# Designing a small binder against a DNA-repair methyltransferase, one round at a time

The target chain ends in a phenylalanine, an exposed aromatic ring that a binder can press against. The chain is methylated-DNA--protein-cysteine methyltransferase from a Flavobacteriales bacterium, a member of a family that repairs DNA by moving alkyl groups from damaged bases onto one of its own cysteines.

Target sequence: MYQHIVDTPIGWFRIVGNDTHIVTSGWINEEDALVGGPGAHIQWKREAEMQIQEYFKGARKSFNLPLFIEGTDFQSQIWTVLKKIPFGLTRSYSELAEELGDSKKARAVGSAVGENPFLLLVPCHRIIGSDGSLTGFAGGLERKEWLLKHEGAFGSEQLELF

Starting binder: SRSAKIRRALEKLLQVAEANDFPRSARAAQRYLDEVRRAERAGTASDADLDRLKDGLKKVFLAIYDGQ

Modelled complex:
């Protein structure tokens, strides 16, 4: 396994992968953001660095990186739906449960969203409560709020203002 | 006002559609945006007109989710 660390406006972002695929991504504490290790030749490191920097500069709206997705059938289904949520929009947990054909599974949807191994790269920050509350985010609610403001995010709840 | 809320939502959806290069959604958002602005200038938007524009807003929102 190799790691790469990107300095972002909201903290040190670690990406972990094998020779060909990214396995996990997320924010880490500064003391854990130590000097680089082996695997400078790993292609996804340079590509991930470039795409993440482009996202934070506002030039990139979606990621195209090799992710090794491994989870239950339900988790994979949820994470696939998350990847479809466009930059600048949000969905609610209940909307996601309804789209999957089971409105009674909102708690299970929330659990699967929270277990997303690919923070930022699979946009779980774009899922919020139907009342607009942020509820949770593995990177912390301050980062979730920052990402949503960065994206200028607009959700389905705003359709009810009429 | 109800029309102002619809206009602001359409302006936001236009921005999202443009940022994501969804030209069908952008054109639809602009068309509805022109309609609501015209109605506001004329002072003639009935509740039925605003209901129709709200339905248009929902269609644009869903089209953006389809990547169009």
């Amino acid at each position: 396994m190799y790691q790469h660390i990107v300095d972002t406006p909201i903290g040190w972002f670690r990406i972990v992968g094998n020779d060909t695929h990214i396995v996990t991504s997320g924010w880490i504490n500064e003391e854990d953001a130590l000097v680089g290790g082996p695997g400078a030749h790993i292609q996804w490191k340079r590509e991930a660095e470039m795409q993440i920097q482009e996202y934070f500069k506002g030039a990139r709206k979606s990621f195209n990186l090799p992710l090794f997705i491994e989870g239950t059938d339900f988790q994979s289904q949820i994470w696939t739906v998350l990847k479809k949520i466009p930059f600048g929009l949000t969905r609610s947990y209940s909307e996601l449960a309804e789209e999957l054909g089971d409105s009674k599974k909102a708690r299970a949807v929330g659990s699967a969203v929270g277990e997303n191994p690919f923070l930022l790269l699979v946009p779980c920050h774009r899922i919020i409560g139907s009342d607009g509350s942020l509820t949770g985010f593995a990177g912390g609610l301050e980062r979730k709020e920052w990402l949503l403001k960065h994206e200028g995010a607009f959700g389905s709840e705003q359709l009810e203002l009429f | 006002s109800r029309s102002a809320k619809i206009r602001r939502a359409l302006e936001k959806l236009l921005q999202v559609a443009e940022a994501n290069d969804f030209p069908r959604s952008a054109r639809a958002a602009q068309r509805y945006l022109d309609e609501v602005r015209r109605a506001e200038r004329a002072g003639t938007a009935s509740d039925a007109d605003l209901d129709r524009l709200k339905d248009g807003l929902k269609k644009v929102f869903l089209a953006i989710y389809d990547g169009q």

That final residue is Phe162. Near it lie Phe154, Leu159 and Leu161, and the site continues to a second patch around Pro86, Leu89 and Arg91, with the acidic Glu95 close by. In the computed model, the starting binder, 68 residues long, covers this surface with helices 1 and 3. Ile6, Ala9, Leu13 and Val16 line helix 1, while Leu57, Phe61, Ile64 and Tyr65 line helix 3. Lys12 and Asn20 add hydrogen bonds to the target's backbone.

All structures and binding outcomes here are computational predictions, not measurements, and only experiments could confirm them. Each round mutates the parent, meaning the best design so far.

1. What happens when alanine 9 to asparagine, on helix 1, is combined with tyrosine 65 to leucine, on helix 3? The pair is neither favored nor disfavored by the calculation, so the parent stays. Tyr65 lies against the target's Ile85, Pro86, Leu89 and Arg91 and hydrogen-bonds to the backbone of Thr90; Leu65 keeps only Arg91. Asn9 trades Phe154 for Leu159, gaining a hydrogen bond to its backbone. That new polar contact may offset what leucine gives up, though the two effects cannot be separated.

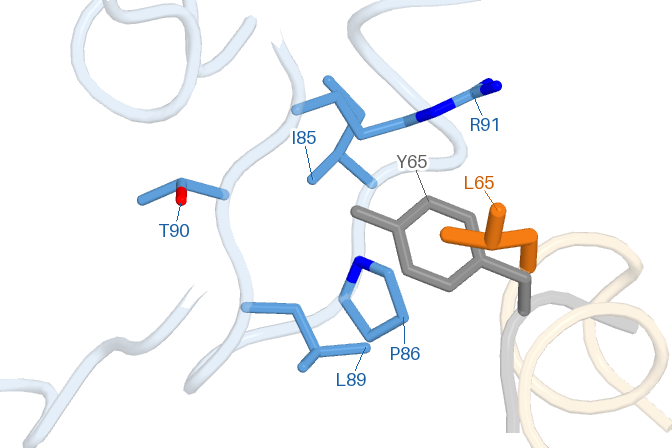
Tyrosine 65 to leucine, with the old side chain gray, the new one orange, and the target's Ile85, Pro86, Leu89, Thr90 and Arg91 blue. Throughout, dashed lines are the polar contacts of just the one model drawn; the text follows the consensus of the predictions, so the two can differ.

2. Can helix 3 manage without its aromatic ring at position 61? The mutation is phenylalanine 61 to isoleucine, and the calculation sees no real difference; the parent stays. Phe61 touches the target's Phe154, Gly155, Ser156 and Leu159, whereas the smaller Ile61 reaches only Ser156 and Leu159. Neighboring Lys54 picks up contact with Leu159, which possibly compensates.

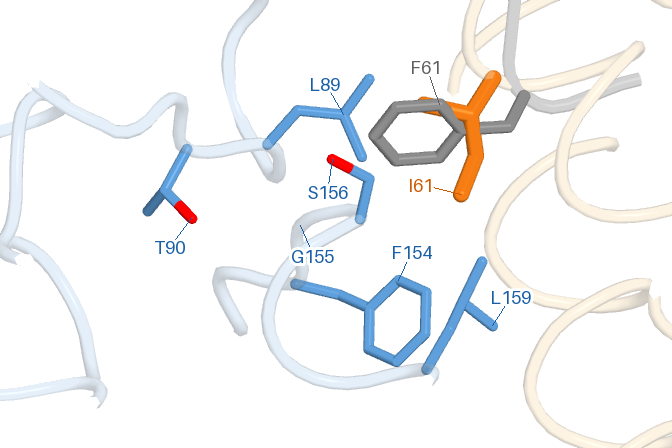
Phenylalanine 61 to isoleucine, near the target's Leu89, Thr90, Phe154, Gly155, Ser156 and Leu159.

3. Does a charged residue matter at position 12, in the middle of helix 1? Here lysine 12 to leucine is tried alone, and again the calculation is indifferent, leaving the parent in place. Lys12 hydrogen-bonds to the backbone of the target's Gly152 and rests on Phe154. Leucine cannot make that hydrogen bond with its side chain, but the model of this variant is too uncertain to read contacts from, so the even result goes unexplained.

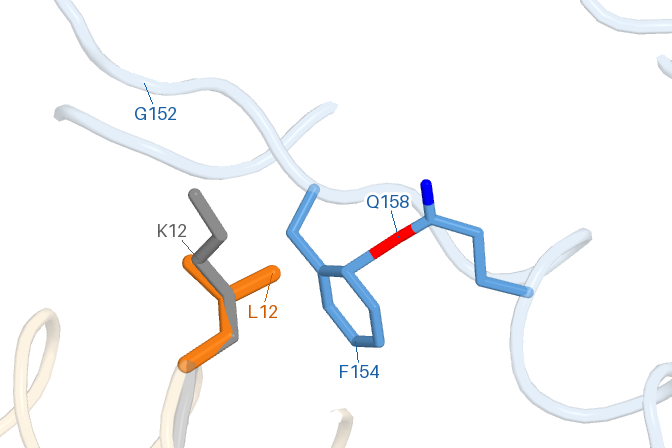
Lysine 12 to leucine, laid onto the earlier design's pose, near the target's Gly152, Phe154 and Gln158.

4. What if two acids go in together, alanine 19 to aspartate near the end of helix 1 and tyrosine 65 to glutamate on helix 3? This pair is favored by the calculation and becomes the parent. Ala19 only grazes the target's Lys61, while Asp19 settles against it. Glu65 gives up Tyr65's contacts with Ile85 and Pro86 and its hydrogen bond, but forms a salt bridge with Arg91, despite sitting near the like-charged Glu95. Acids facing two basic target residues plausibly help; which one matters more is not shown.

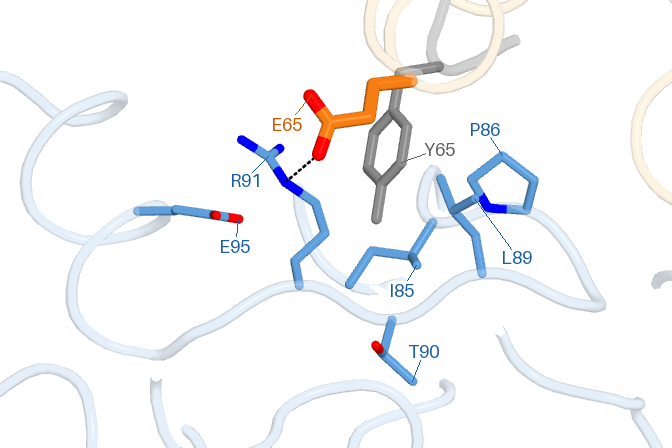
Tyrosine 65 to glutamate, near the target's Ile85, Pro86, Leu89, Thr90, Arg91 and Glu95.

5. Is the new glutamate needed? This round makes glutamate 65 to leucine alongside alanine 9 to asparagine and arginine 24 to alanine, the last on helix 2. The set comes out even in the calculation, and the parent is kept. Leu65 loses the salt bridge with the target's Arg91 but still rests on it, and also escapes the like charge of Glu95. Asn9 swaps Phe154 and Phe162 for Leu159, and position 24 has no steady contact either way. The binder also shifts in its pose, so no single cause stands out.

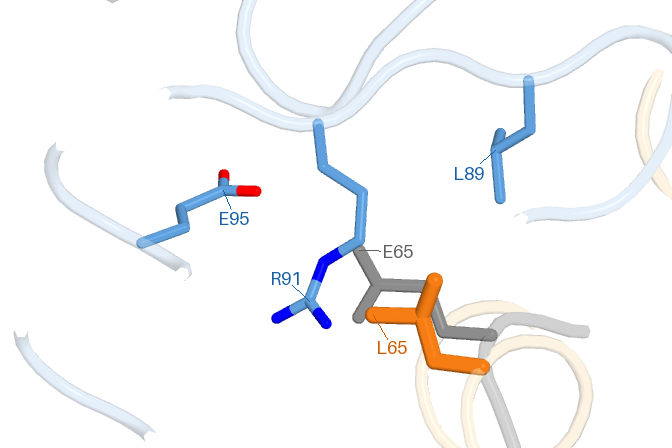
Glutamate 65 to leucine, near the target's Leu89, Arg91 and Glu95.

6. Suppose the same glutamate 65 to leucine comes with phenylalanine 61 to arginine and, in the loop after helix 1, aspartate 21 to glycine. How does that trio fare? It is favored by the calculation and becomes the parent. Phe61 lies on the target's Leu89, Phe154, Gly155, Ser156 and Leu159. Arg61 instead forms a salt bridge with Glu95, hydrogen-bonds to the backbone of Thr90 and touches Leu161 and Phe162, though Arg91 is a like charge nearby. Pairing with Glu95 is a likely benefit, but the round does not isolate it. Residue 21 has no steady contact before or after.

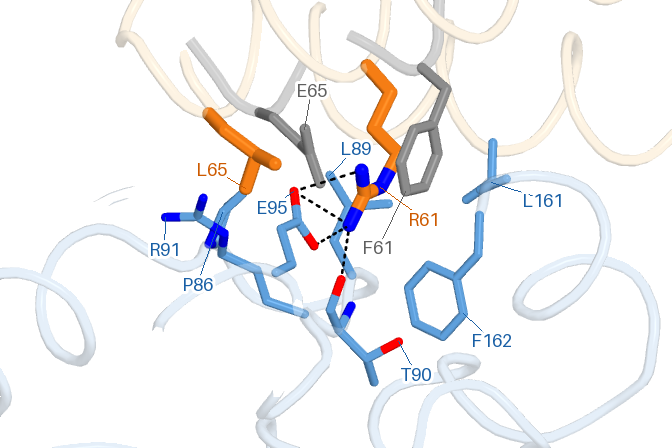
Phenylalanine 61 to arginine and glutamate 65 to leucine, near the target's Pro86, Leu89, Thr90, Arg91, Glu95, Leu161 and Phe162.

7. How much trimming can helix 3 take? Lysine 58 to glycine, arginine 61 to alanine and isoleucine 64 to leucine go in together. The set is strongly disfavored by the calculation, and the parent stays. Arg61's links to the target's Glu95 and Thr90 have no counterpart in alanine's small, uncharged side chain. Glycine also tends to loosen helices. Either could contribute, but the variant has no reliable modelled pose to settle it.

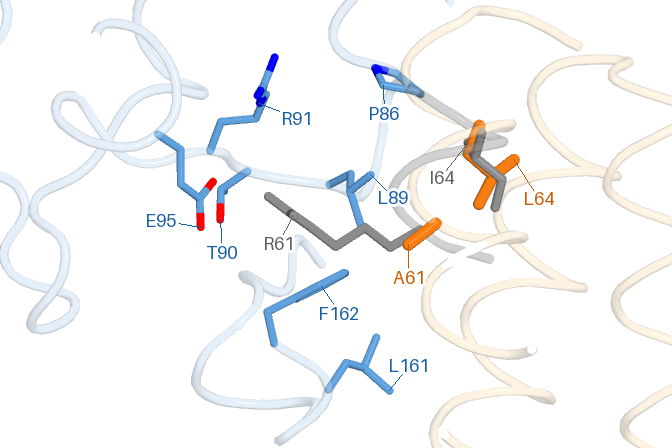
Arginine 61 to alanine and isoleucine 64 to leucine, near the target's Pro86, Leu89, Thr90, Arg91, Glu95, Leu161 and Phe162.

8. Would an aromatic ring at 61 now do as well as arginine? Arginine 61 to phenylalanine is joined by alanine 9 to asparagine and lysine 54 to glutamine. The calculation disfavors the trio, so the parent stands. Phe61 covers the target's Leu89, Ser156, Leu159 and Leu161 but cannot pair with Glu95. Gln54 keeps a hydrogen bond to the backbone of Glu160 yet loses lysine's salt bridge with that residue. Two lost charge pairings may explain the drop.

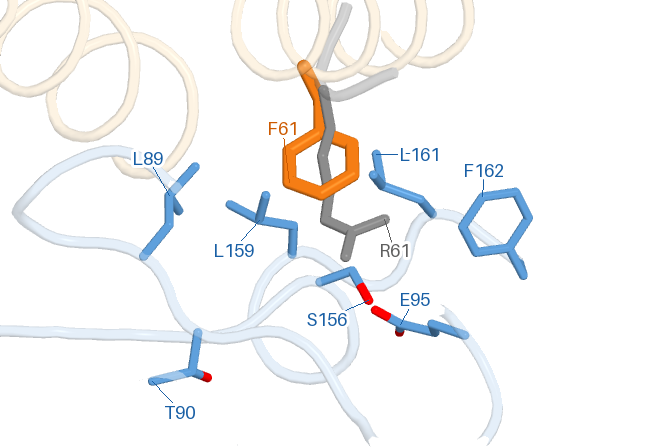
Arginine 61 to phenylalanine, near the target's Leu89, Thr90, Glu95, Ser156, Leu159, Leu161 and Phe162.

9. Does the ring fare better in other company? This time arginine 61 to phenylalanine comes with leucine 65 to valine and aspartate 55 to asparagine, both also on helix 3. Disfavored again by the calculation, the set leaves the parent unchanged. Phe61 gains the target's Phe154 and Leu159 but drops Glu95 and the Thr90 backbone. Val65 still touches Arg91, as Leu65 does, and residue 55 makes no steady contact, so the loss at 61 is the likelier reason.

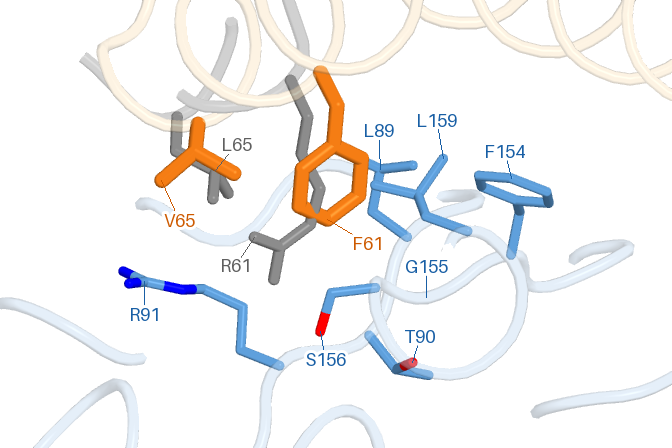
Arginine 61 to phenylalanine and leucine 65 to valine, near the target's Leu89, Thr90, Arg91, Phe154, Gly155, Ser156 and Leu159.

10. Could tyrosine, both aromatic and polar, be a compromise? Arginine 61 to tyrosine is tested with leucine 53 to valine and lysine 54 to asparagine. The calculation disfavors this combination too; the parent remains. Tyr61 keeps hydrogen bonds to the target's Glu95 and the Thr90 backbone, but carries no positive charge to set against the acid. Asn54, meanwhile, loses the salt bridge with Glu160. Either change could be responsible.

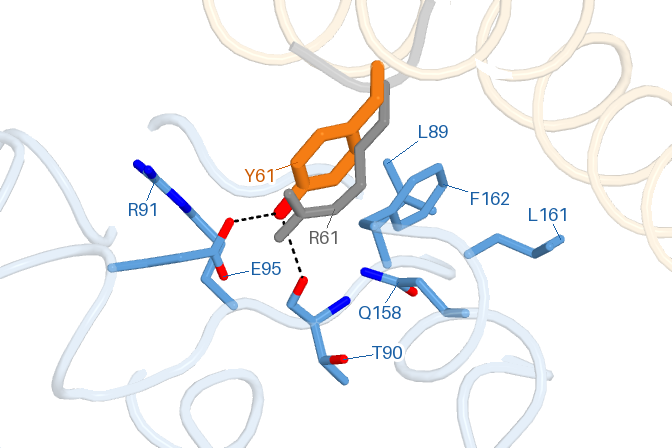
Arginine 61 to tyrosine, near the target's Leu89, Thr90, Arg91, Glu95, Gln158, Leu161 and Phe162.

11. Is one positive charge as good as another at position 12? Lysine 12 to arginine, alone, makes no clear difference to the calculation, and the parent is retained. Both side chains hydrogen-bond to the backbone of the target's Gly152, and Arg12 also rests against that glycine. Similar charge and a shared hydrogen bond fit the even result.

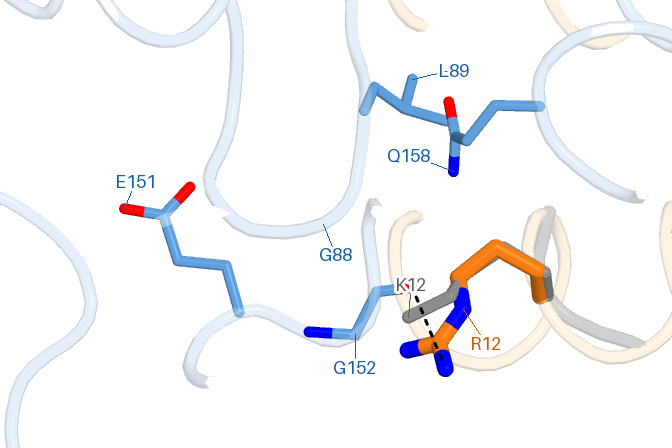
Lysine 12 to arginine, near the target's Gly88, Leu89, Glu151, Gly152 and Gln158.

12. What does arginine 61 to phenylalanine do entirely by itself? It is disfavored by the calculation, and the parent holds. With nothing else mutated, this result belongs to position 61. Phe61 gathers the target's Leu89, Phe154, Gly155, Ser156 and Leu159, yet loses the salt bridge with Glu95. In this parent, charge pairing seems to outweigh the added nonpolar contact.

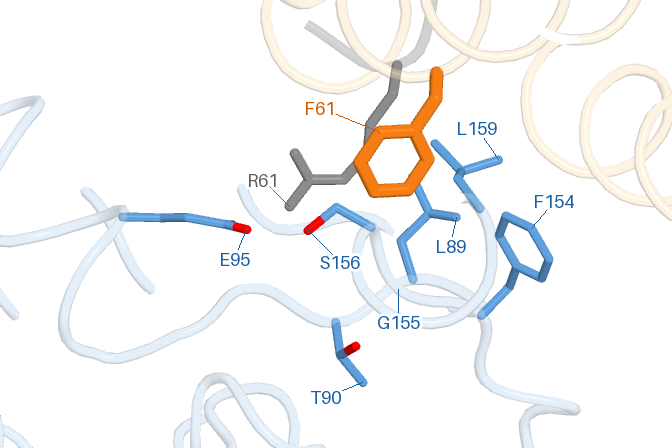
Arginine 61 to phenylalanine, near the target's Leu89, Thr90, Glu95, Phe154, Gly155, Ser156 and Leu159.

13. Can a large ring on helix 1 make up for an empty spot on helix 3? Alanine 9 to tyrosine is paired with arginine 61 to glycine. The calculation strongly disfavors the exchange, and the parent stays. Ala9 rests on the target's Glu160, while glycine has no side chain to replace Arg61's bonds. Bulk at 9 may also be hard to fit, but without a trustworthy pose the two mutations cannot be told apart.

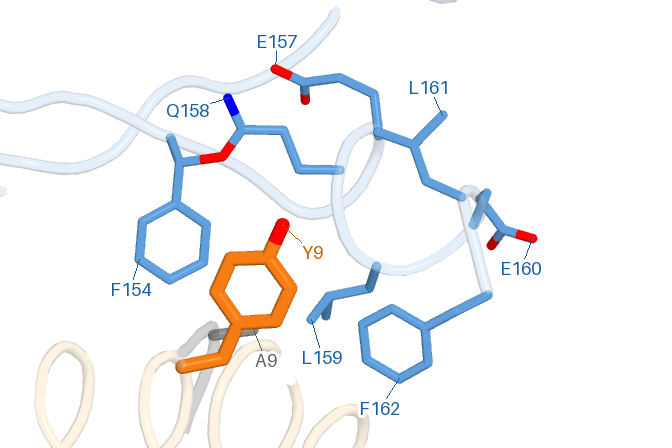
Alanine 9 to tyrosine, near the target's Phe154, Glu157, Gln158, Leu159, Glu160, Leu161 and Phe162.

14. Does a longer, more flexible side chain suit position 64 on helix 3? Isoleucine 64 to methionine, made alone, is favored by the calculation and becomes part of the new parent. Both residues touch the target's Leu89, so direct contact does not explain the gain. Elsewhere, Lys5 forms a salt bridge with Glu157 and Lys12 a hydrogen bond to Gln158, while Leu13 and Val16 lose some contacts. Those polar gains may contribute.

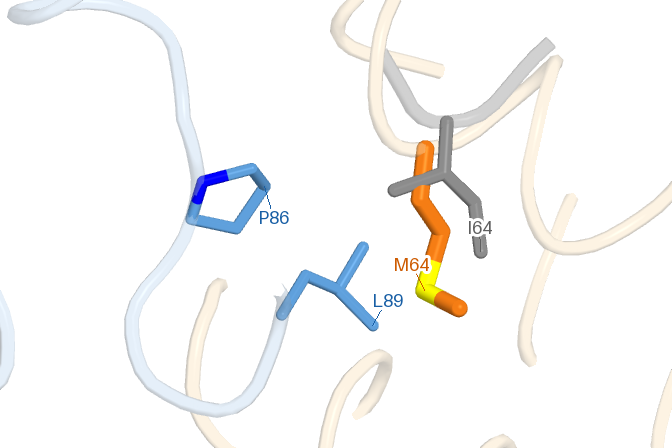
Isoleucine 64 to methionine, near the target's Pro86 and Leu89.

15. Can lysine 54, on helix 3, be shortened? Lysine 54 to asparagine, on its own, is disfavored by the calculation, leaving the parent as it is. Lys54 lies along the target's Leu161; Asn54 touches Phe162 instead. Lys5 also loses its salt bridge with Glu157, and Lys12 its hydrogen bond to Gln158. Asparagine is shorter and uncharged, which probably suits this partly acidic stretch less well.

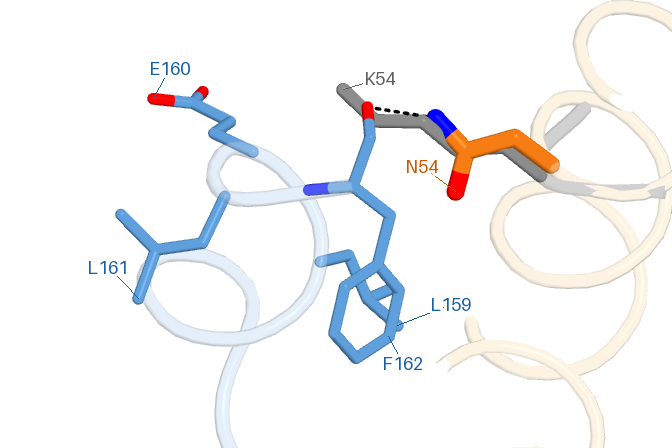
Lysine 54 to asparagine, near the target's Leu159, Glu160, Leu161 and Phe162.

16. What if the end of helix 1 turns greasier? Asparagine 20 to phenylalanine goes in with alanine 9 to glycine and, in the following loop, phenylalanine 22 to leucine. Strongly disfavored by the calculation, the trio is dropped and the parent kept. Phe20 touches the target's Lys61, Pro86 and Phe87 but loses Asn20's hydrogen bond to the Phe87 backbone. Leu22 gives up Phe22's contact with Pro86, and Gly9 offers almost nothing. The lost hydrogen bond is a reasonable suspect, not a proven one.

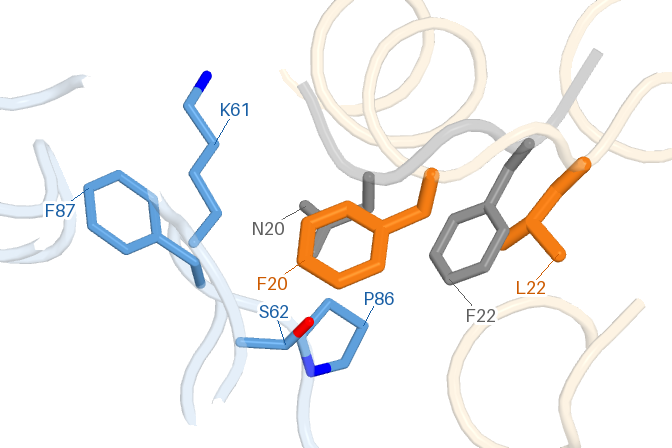
Asparagine 20 to phenylalanine and phenylalanine 22 to leucine, near the target's Lys61, Ser62, Pro86 and Phe87.

17. And if position 9 grows modestly instead? Alanine 9 to valine is combined with phenylalanine 22 to leucine and aspartate 49 to leucine, the last on helix 3. The calculation favors this set, which becomes the parent. Ala9 only brushes the target's Phe154 and Leu161, whereas Val9 sits firmly on both and on Gln158 and Phe162. Leu22 merely grazes Pro86, and residue 49 has no steady contact. Valine's extra nonpolar surface is the likeliest help, though it is not tested alone.

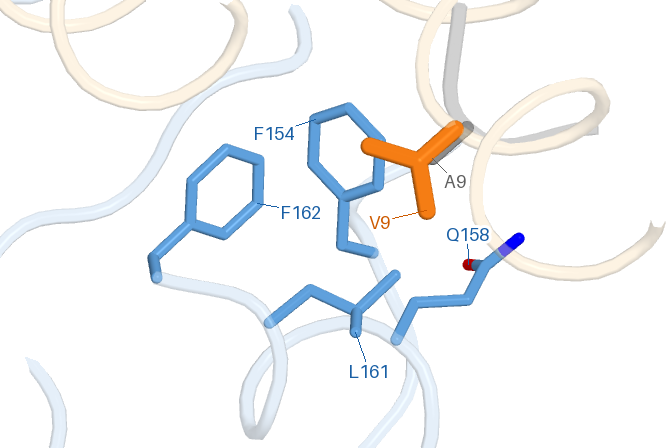
Alanine 9 to valine, near the target's Phe154, Gln158, Leu161 and Phe162.

This last parent is the best design overall, and the calculation favors it strongly over the starting binder. It carries Val9, Asp19, Gly21, Leu22, Leu49, Arg61, Met64 and Leu65.

Final binder: SRSAKIRRVLEKLLQVAEDNGLPRSARAAQRYLDEVRRAERAGTASDALLDRLKDGLKKVRLAMLDGQ

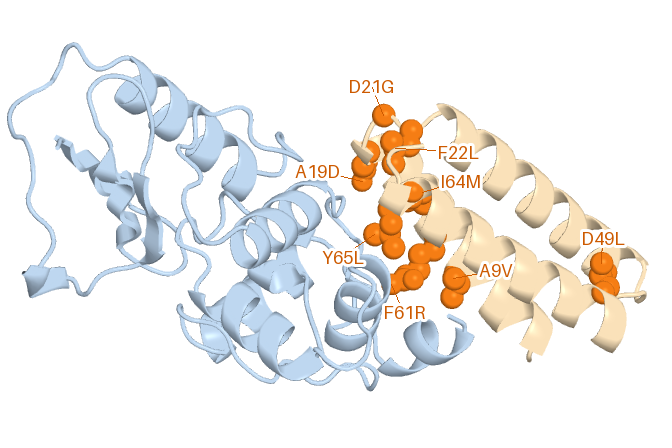
The whole final complex, with the target pale blue, the binder pale orange, and the side chains that differ from the start shown as orange spheres.

What does this target want from a binder? The predictions favor a nonpolar core with well-placed charges around it. On helix 1, position 9 faces Phe154, Leu161 and Phe162, where a mid-sized nonpolar side chain such as valine looks suitable; glycine and tyrosine appear only in strongly disfavored sets. Leu13 and Val16 extend this greasy face and are never varied. Position 12 tolerates lysine, arginine and even leucine. Asp19 suits basic Lys61, and Asn20 is worth keeping for its backbone hydrogen bond, though neither is tested alone.

On helix 3, position 61 has the clearest lesson: once arginine pairs with Glu95, replacing it with phenylalanine alone is disfavored, and the sets containing tyrosine, alanine or glycine there also do poorly. Lysine is preferred over asparagine at 54, and methionine over isoleucine at 64, each from a single-mutation test. Leu57 and Lys58 support the contact with Phe162. Position 65 is more forgiving, since tyrosine, glutamate and leucine all appear in parents, with Arg91 as their common neighbor. The main things to avoid are giving up the charge facing Glu95, shortening Lys54, and assuming that more greasy contact always means a better predicted binder.